Designing a minibinder against a Cerasicoccus DUF695 domain-containing protein

Target sequence: MSRPSPTKRTARFPEPVPARREGEMDGLPTVMIVNTALKGYAEADEFPYHVRIAVGYQSNDALLGLPTPKEIRTLESLEDSVLAAVRKAGTGHYIGNTSWNGVREYNFYVDEPEAVDARLEKLAEQQHRPIQYEIQEDPDWERVTFFFDYDQ

Starting binder, 87 residues: MTIRVRIKKDKRGLYTVPILIEDNEEAFQELLARLKRLRVKYQTVREEEDGVVRYVAVFATYDEEAVDQILRIIRRFARERGFELEI

Co-folded model of the target and the binder:
């Protein structure tokens, strides 16, 4: 009877439920990976800083701006580094990513923007591949509503 | 068949118009082709859940007239095909 309630911990850090979604934007294909467990997340104001990280990749004509199989493998390694950098800097949530027109974007919400900025700056200096990122205050999670509320 | 449409406006004044069609790719692609002529920013999603394939297009604009044009096209399309329209 002394165990902490798993319901309260689960509500703040729900078990991830990744989903793959396909579509198009401006006539080009998109692929999204989304953690759907964060739909309607009740504590969004505790993680009020949106982090967008953009990485370029190689495509060919048949893939219309989606990554080649070789680039997918390279992006997996870089993604691990990006996730590690953000998680070392603070507490947050990984919303998901979108691949479109030669760019993969990763989306997080975090509580410690200065620490995340410092870690991402260091990561970008260490990579041969250009990494661009932006951190903006967004306590209502409006910048990622498309990942969750596209059918509402 | 039912076409479901919502109209939302955020704090910045951005209108979003999600449009949902289930299990009818042909109808979705025909409607999408008409709406794309408006040159309004959009993104689509295809997903399958419990054997139902959902086709969604979300149009985004600050221009209320563009929203009216989107709705006009959808209403005409639904009427021409005999589809129900839920807004």

The site combines a strand and loop at target R21 to G27 with an acidic stretch, D140 to Q152, that includes the aromatic F146 and Y150. The binder's third strand pairs with the target backbone at E22 and E24, while its K11, K36, K41 and R54 form salt bridges. All structures and effects on binding described here come from computation, not experiment.

1. What do P18I and Q43A do to the starting binder?

Result: Predicted binding is reduced, and the start remains the running best. Binder P18, on strand 2, only grazes target Y150 and Q152, while Q43, on strand 3, rests against target M25 and F146. The mutant cannot be placed reliably, so its contacts offer no explanation.

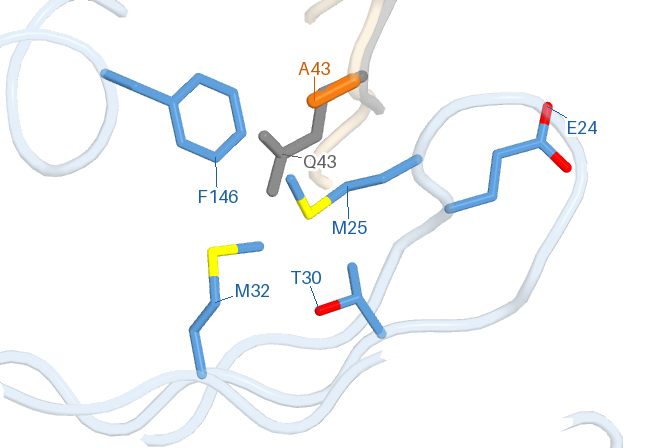
Q43A near target M25 and F146, with the old side chain gray, the new one orange and target residues blue. Only one of the repeated predictions is pictured each time, with dashes for its possible hydrogen bonds; the text follows the consensus of the predictions, so the two can differ.

2. How does a mutant with K11R, P18R and T44M fare?

Result: By the model, it is far less likely to bind. Before the changes, binder loop residue K11 forms a salt bridge with target D140, and T44 hydrogen-bonds to target E24. Methionine may crowd the paired strands, but no dependable pose emerges to separate the three changes.

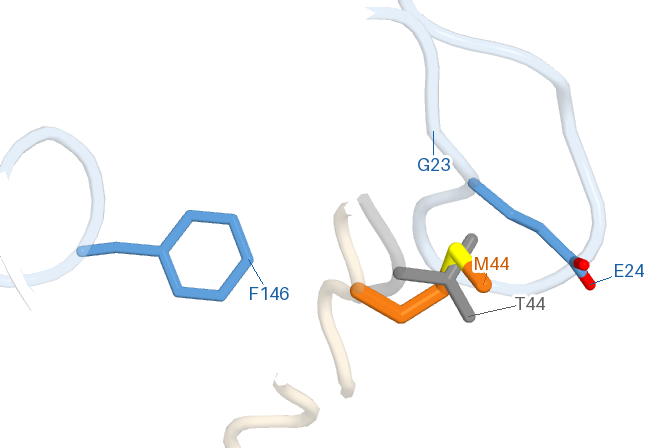
T44M beside target G23, E24 and F146.

3. What follows from L32I with Q43K?

Result: Predicted binding is reduced. Binder L32, on helix 1, makes only glancing contact with target E24. Lysine at 43 would put a charge beside the nonpolar target M25 and F146, a plausible cost, though the mutant's placement is uncertain.

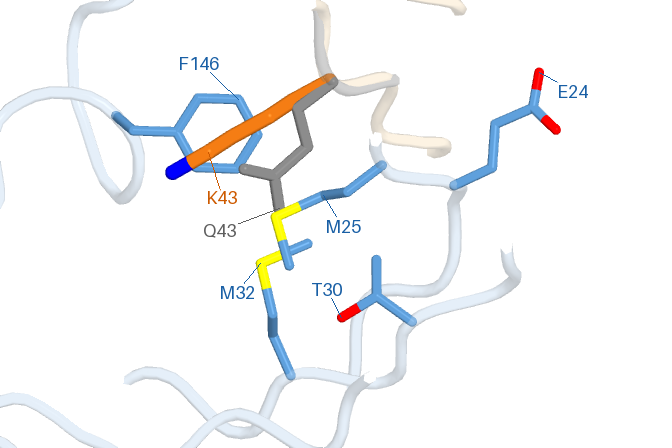
Q43K beside target M25, M32 and F146.

4. What is the effect of R6W, K8E and E47H?

Result: Predicted binding is greatly reduced, with no reliable pose. In the running best, R6 touches target Q152, K8 lies near target D149, and E47 hydrogen-bonds to target Y150. Removing two positive charges from strand 1 and adding a negative one probably suits this acidic stretch poorly.

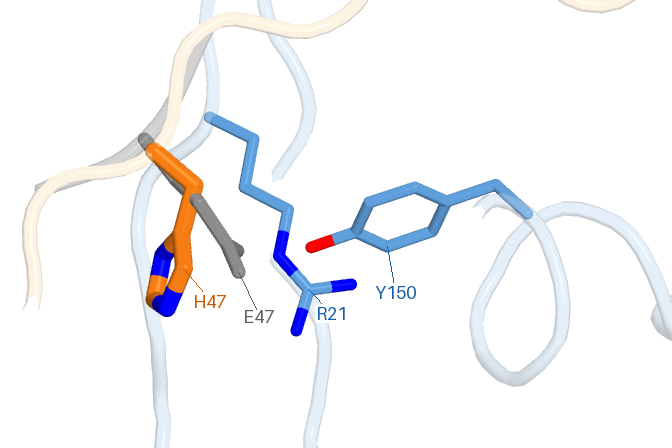
E47H laid onto the earlier design's pose, with target R21 and Y150.

5. How do D10L and E47V affect the design?

Result: Predicted binding is improved, and this mutant becomes the running best. Binder D10 and E47 sit near like charges, target E142 and D151 respectively. Now L10 lies against target E142, V47 meets target R21 and Y150, and K8 gains a salt bridge to target D149. Less repulsion and new packing seem to outweigh the lost hydrogen bond to target Y150, though neither change is tested alone.

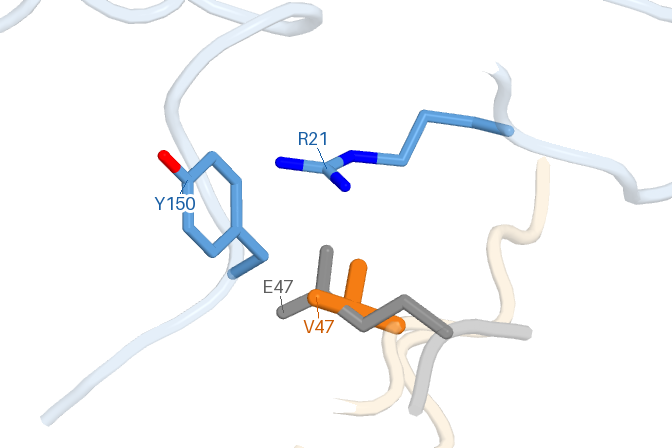
E47V beside target R21 and Y150.

6. What happens with T44V and V47T?

Result: The model makes binding much less likely and gives no trustworthy pose. Valine lacks the hydroxyl through which T44 bonds to the backbone of target E24, while threonine brings a polar group to the contact with target R21 and Y150. Which matters more is unresolved.

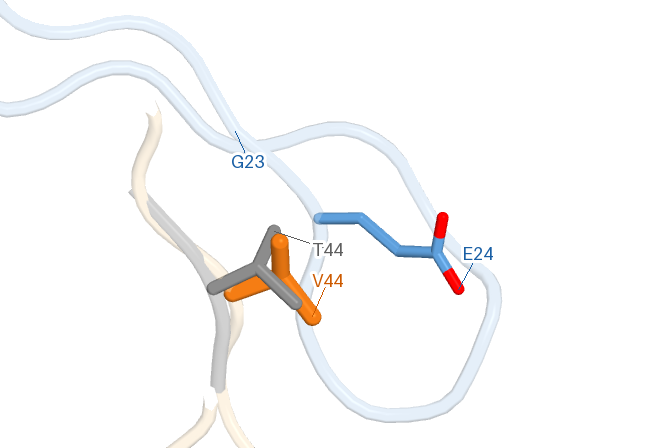
T44V beside target G23 and E24.

7. Where do K41R and T44A leave the design?

Result: Predicted binding is improved, and both changes are kept. Binder R41 retains the loop's salt bridge to target D26 and adds packing there. A44 gives up a side-chain hydrogen bond but stays paired with the backbone of target E24, and Y42 gains backbone hydrogen bonds to target D26. Together the changes may let the strand pairing extend.

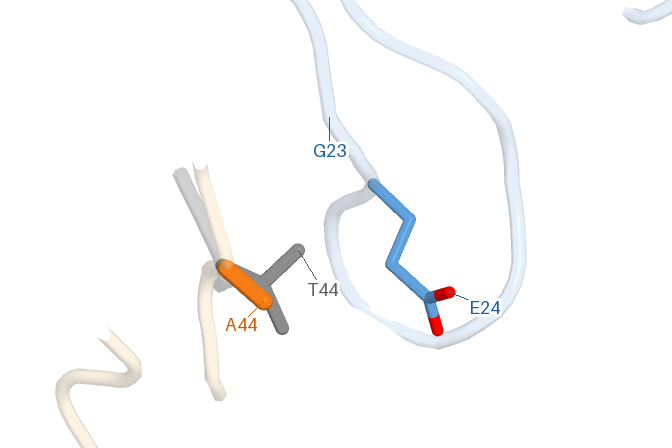
T44A beside target G23 and E24.

8. What do V40I and Y42I do?

Result: Predicted binding is sharply reduced. Binder Y42 hydrogen-bonds to target E24, D26 and G27, whereas I42 merely brushes that loop. Position 40 has little contact before or after, so losing the tyrosine is the likelier cause.

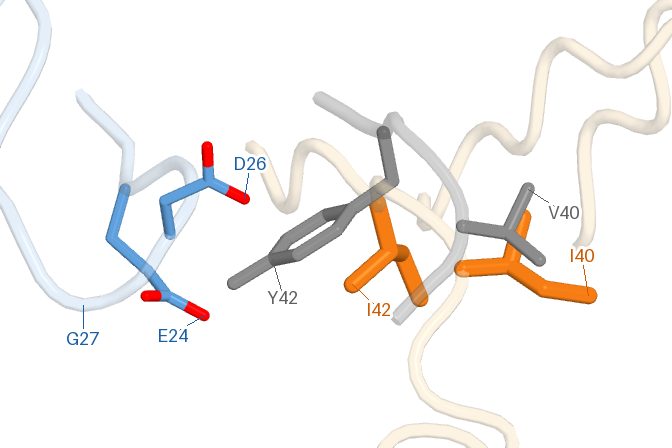
Y42I and V40I with target E24, D26 and G27.

9. How does the binder respond to Q43L, V45E and R46S?

Result: It is far less likely to bind, by the model. L43 finds broad packing and E45 forms a salt bridge with target R21, but the pose shifts and position 46 loses its backbone bond to target E22. The new side-chain contacts apparently cannot make up for disturbed strand pairing.

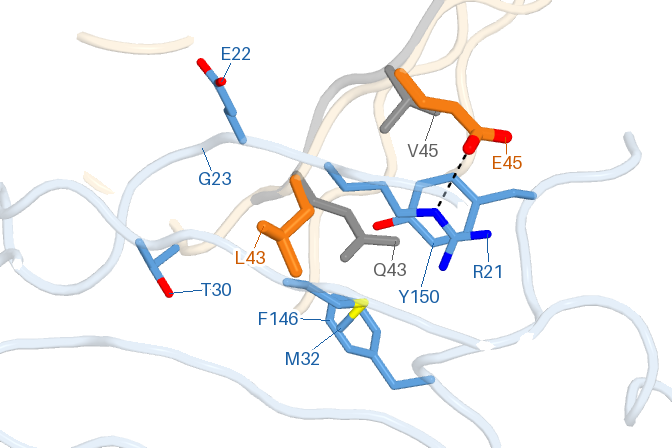
Q43L and V45E near target R21, M32, F146 and Y150, with the old binder laid onto the new pose.

10. What comes of combining T16H, P18I and Q43A?

Result: Predicted binding is improved, and all three join the running best. H16 just reaches target T145, I18 keeps the contact with target D149, and A43 still sits against target M25 and F146. Binder R6 gains a salt bridge to target D149, and V45 gains contact with target E22. P18I and Q43A reduce predicted binding in mutant 1, so the difference presumably lies in H16 or the changes adopted since.

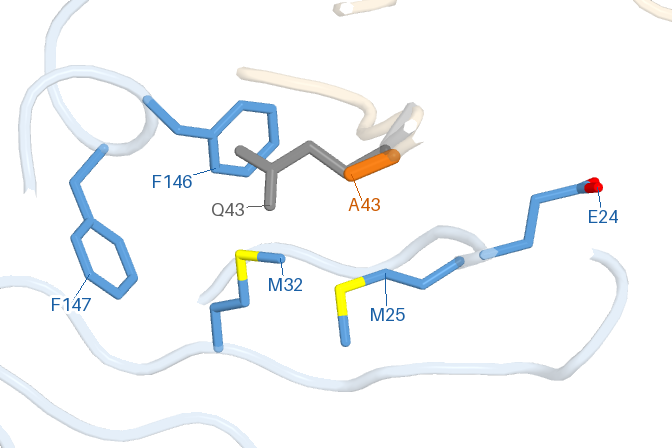
Q43A with target M25, M32 and F146.

11. How do L32R and Y42L fare?

Result: Predicted binding is greatly reduced. Binder R32 forms a salt bridge with target E24, but L42 retains only a backbone bond to target D26. Leucine has neither ring nor hydroxyl, and the added charge pair seems a poor substitute.

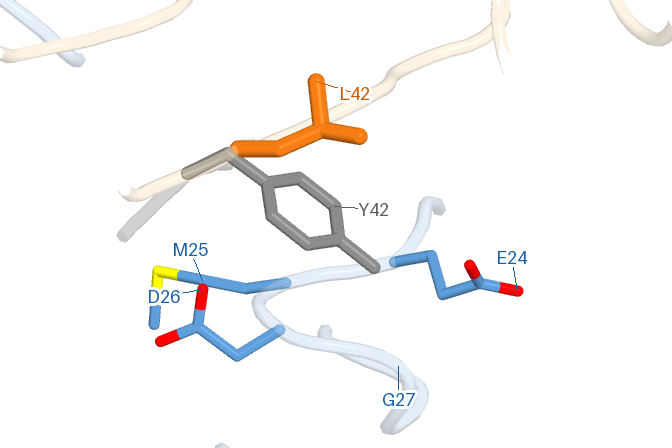
Y42L beside target E24, M25, D26 and G27.

12. What is the effect of L10N and I18R?

Result: Modelled binding is reduced. N10 loses the packing against target E142, R18 only skims target D149, D151 and Q152, and K8 loses its salt bridge. Placing arginine near acidic residues does not guarantee a charge pair.

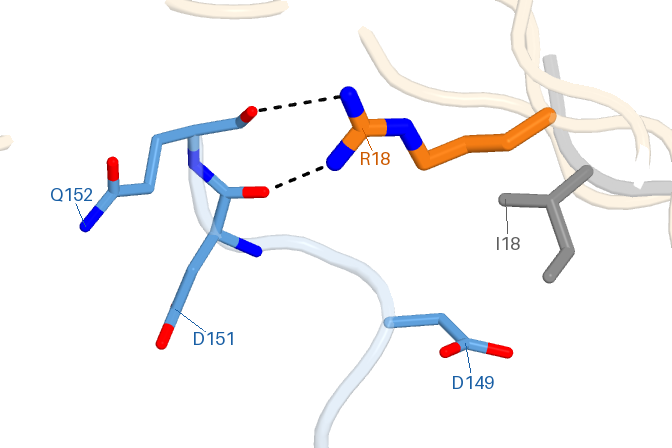
I18R near target D149, D151 and Q152.

13. What happens with A44T and V47D?

Result: This mutant is much less likely to bind, by the model. T44 recovers its side-chain bond to target E24, but D47 loses contact with target R21 and Y150, and the R6 salt bridge disappears. A short acid probably suits this packing position poorly, although threonine may share the cost.

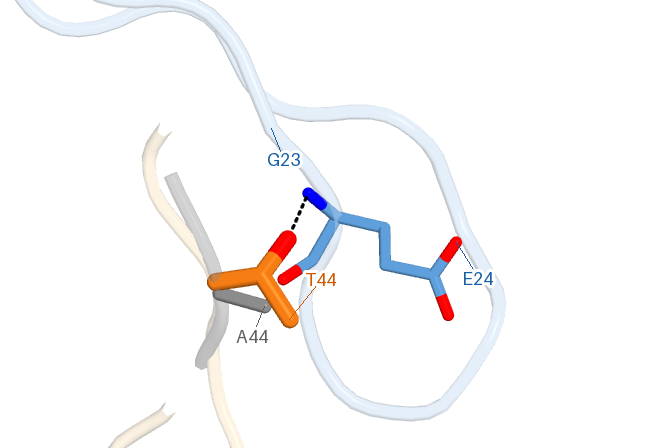
A44T beside target G23 and E24.

14. What follows from R4S and Y42N?

Result: Predicted binding is reduced. S4 loses the contact that R4 makes with target Q152. N42 preserves the backbone bonds to target D26 but not the bonds to target E24 and G27. That partial hold may explain a milder loss than in the isoleucine and leucine mutants.

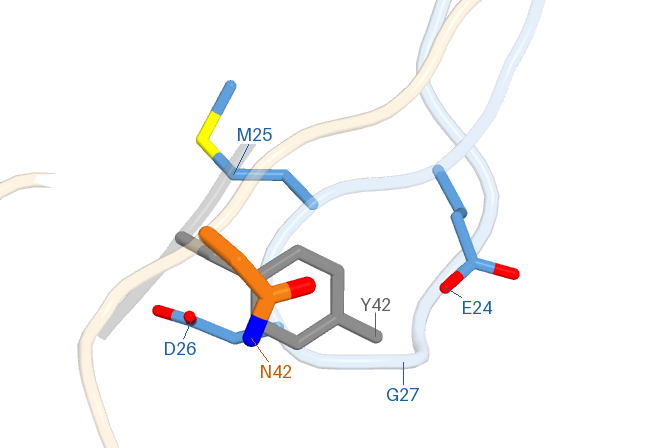
Y42N beside target E24, M25, D26 and G27.

15. How does a mutant with L20Y and E49R compare?

Result: By the model, it is less likely to bind. Y20 hydrogen-bonds to target D149 and Q152, and R49 turns a repulsion from target D151 into a salt bridge. However, both positions give up target Y150, and binder R6, L10 and A43 also lose contacts, which may outweigh the gains.

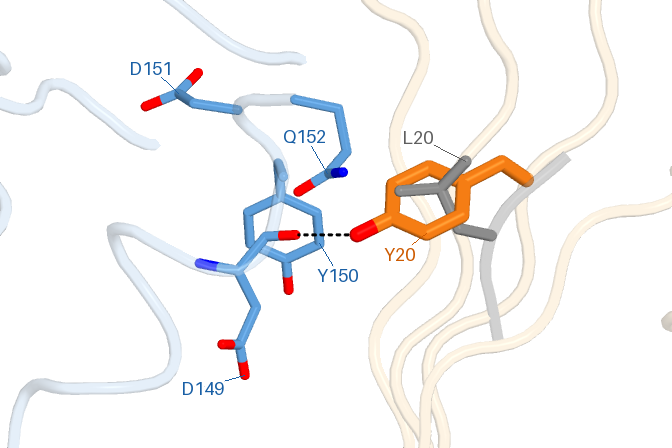
L20Y with target D149, Y150, D151 and Q152.

16. What do L32M, A44N and V58A do together?

Result: Predicted binding is reduced. Binder position 32 loses contact with target E24, while N44 adds a hydrogen bond to it. On strand 4, A58 touches target D149 and Y150 in place of F146, and binder V45 and V47 lose some packing. Looser nonpolar contact is a possible cause.

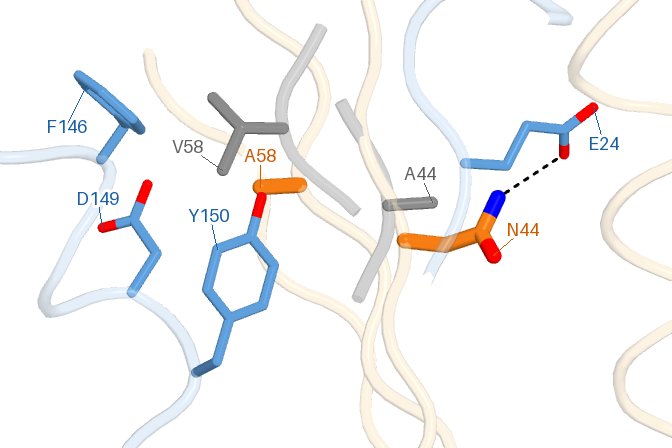
A44N and V58A with target E24, F146, D149 and Y150.

17. Where do R4V and E49V leave the design?

Result: Predicted binding is reduced. Neither valine holds a steady contact, so the packing on target Q152 at position 4 and the hydrogen bond to target Y150 at 49 are lost. Removing an acid near target D151 apparently does not compensate.

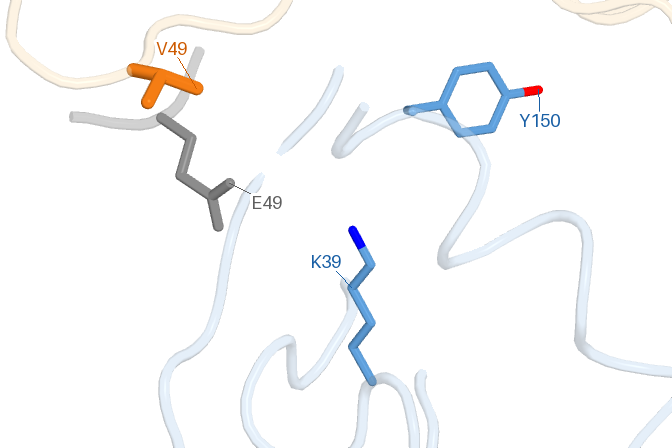
E49V with target K39 and Y150.

The overall best is mutant 10, carrying D10L, T16H, P18I, K41R, Q43A, T44A and E47V. Its predicted binding is greatly improved over the start, and its interface is modelled with confidence.

Final sequence: MTIRVRIKKLKRGLYHVIILIEDNEEAFQELLARLKRLRVRYAAVRVEEDGVVRYVAVFATYDEEAVDQILRIIRRFARERGFELEI

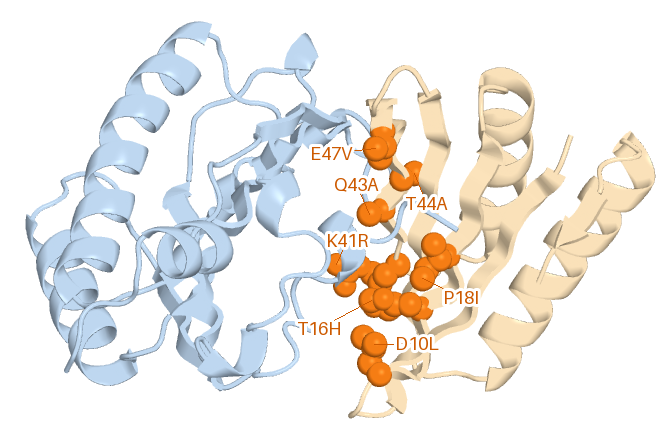
The whole final complex, with the target pale blue, the binder pale orange and side chains that differ from the start as orange spheres.

The predictions favor a binder whose third strand pairs through positions 42, 44 and 46 with target D26, E24 and E22. They prefer tyrosine at 42 and alanine at 44, with compact nonpolar residues at 43, 45, 47, 56 and 58 covering target M25, M32, F146 and Y150. Binder L20 and E49 also hold target Y150, and leucine at 10 suits the contact with target E142. Around this core, they favor basic residues at 6, 8, 11, 36 and 41, facing target D149, D140, E24 and D26.

Since every mutant combines changes, these preferences are inferences. The predictions argue against replacing Y42, enlarging position 44, placing acids at 8, 10, 45 or 47, and trading established packing or backbone pairing for an extra salt bridge.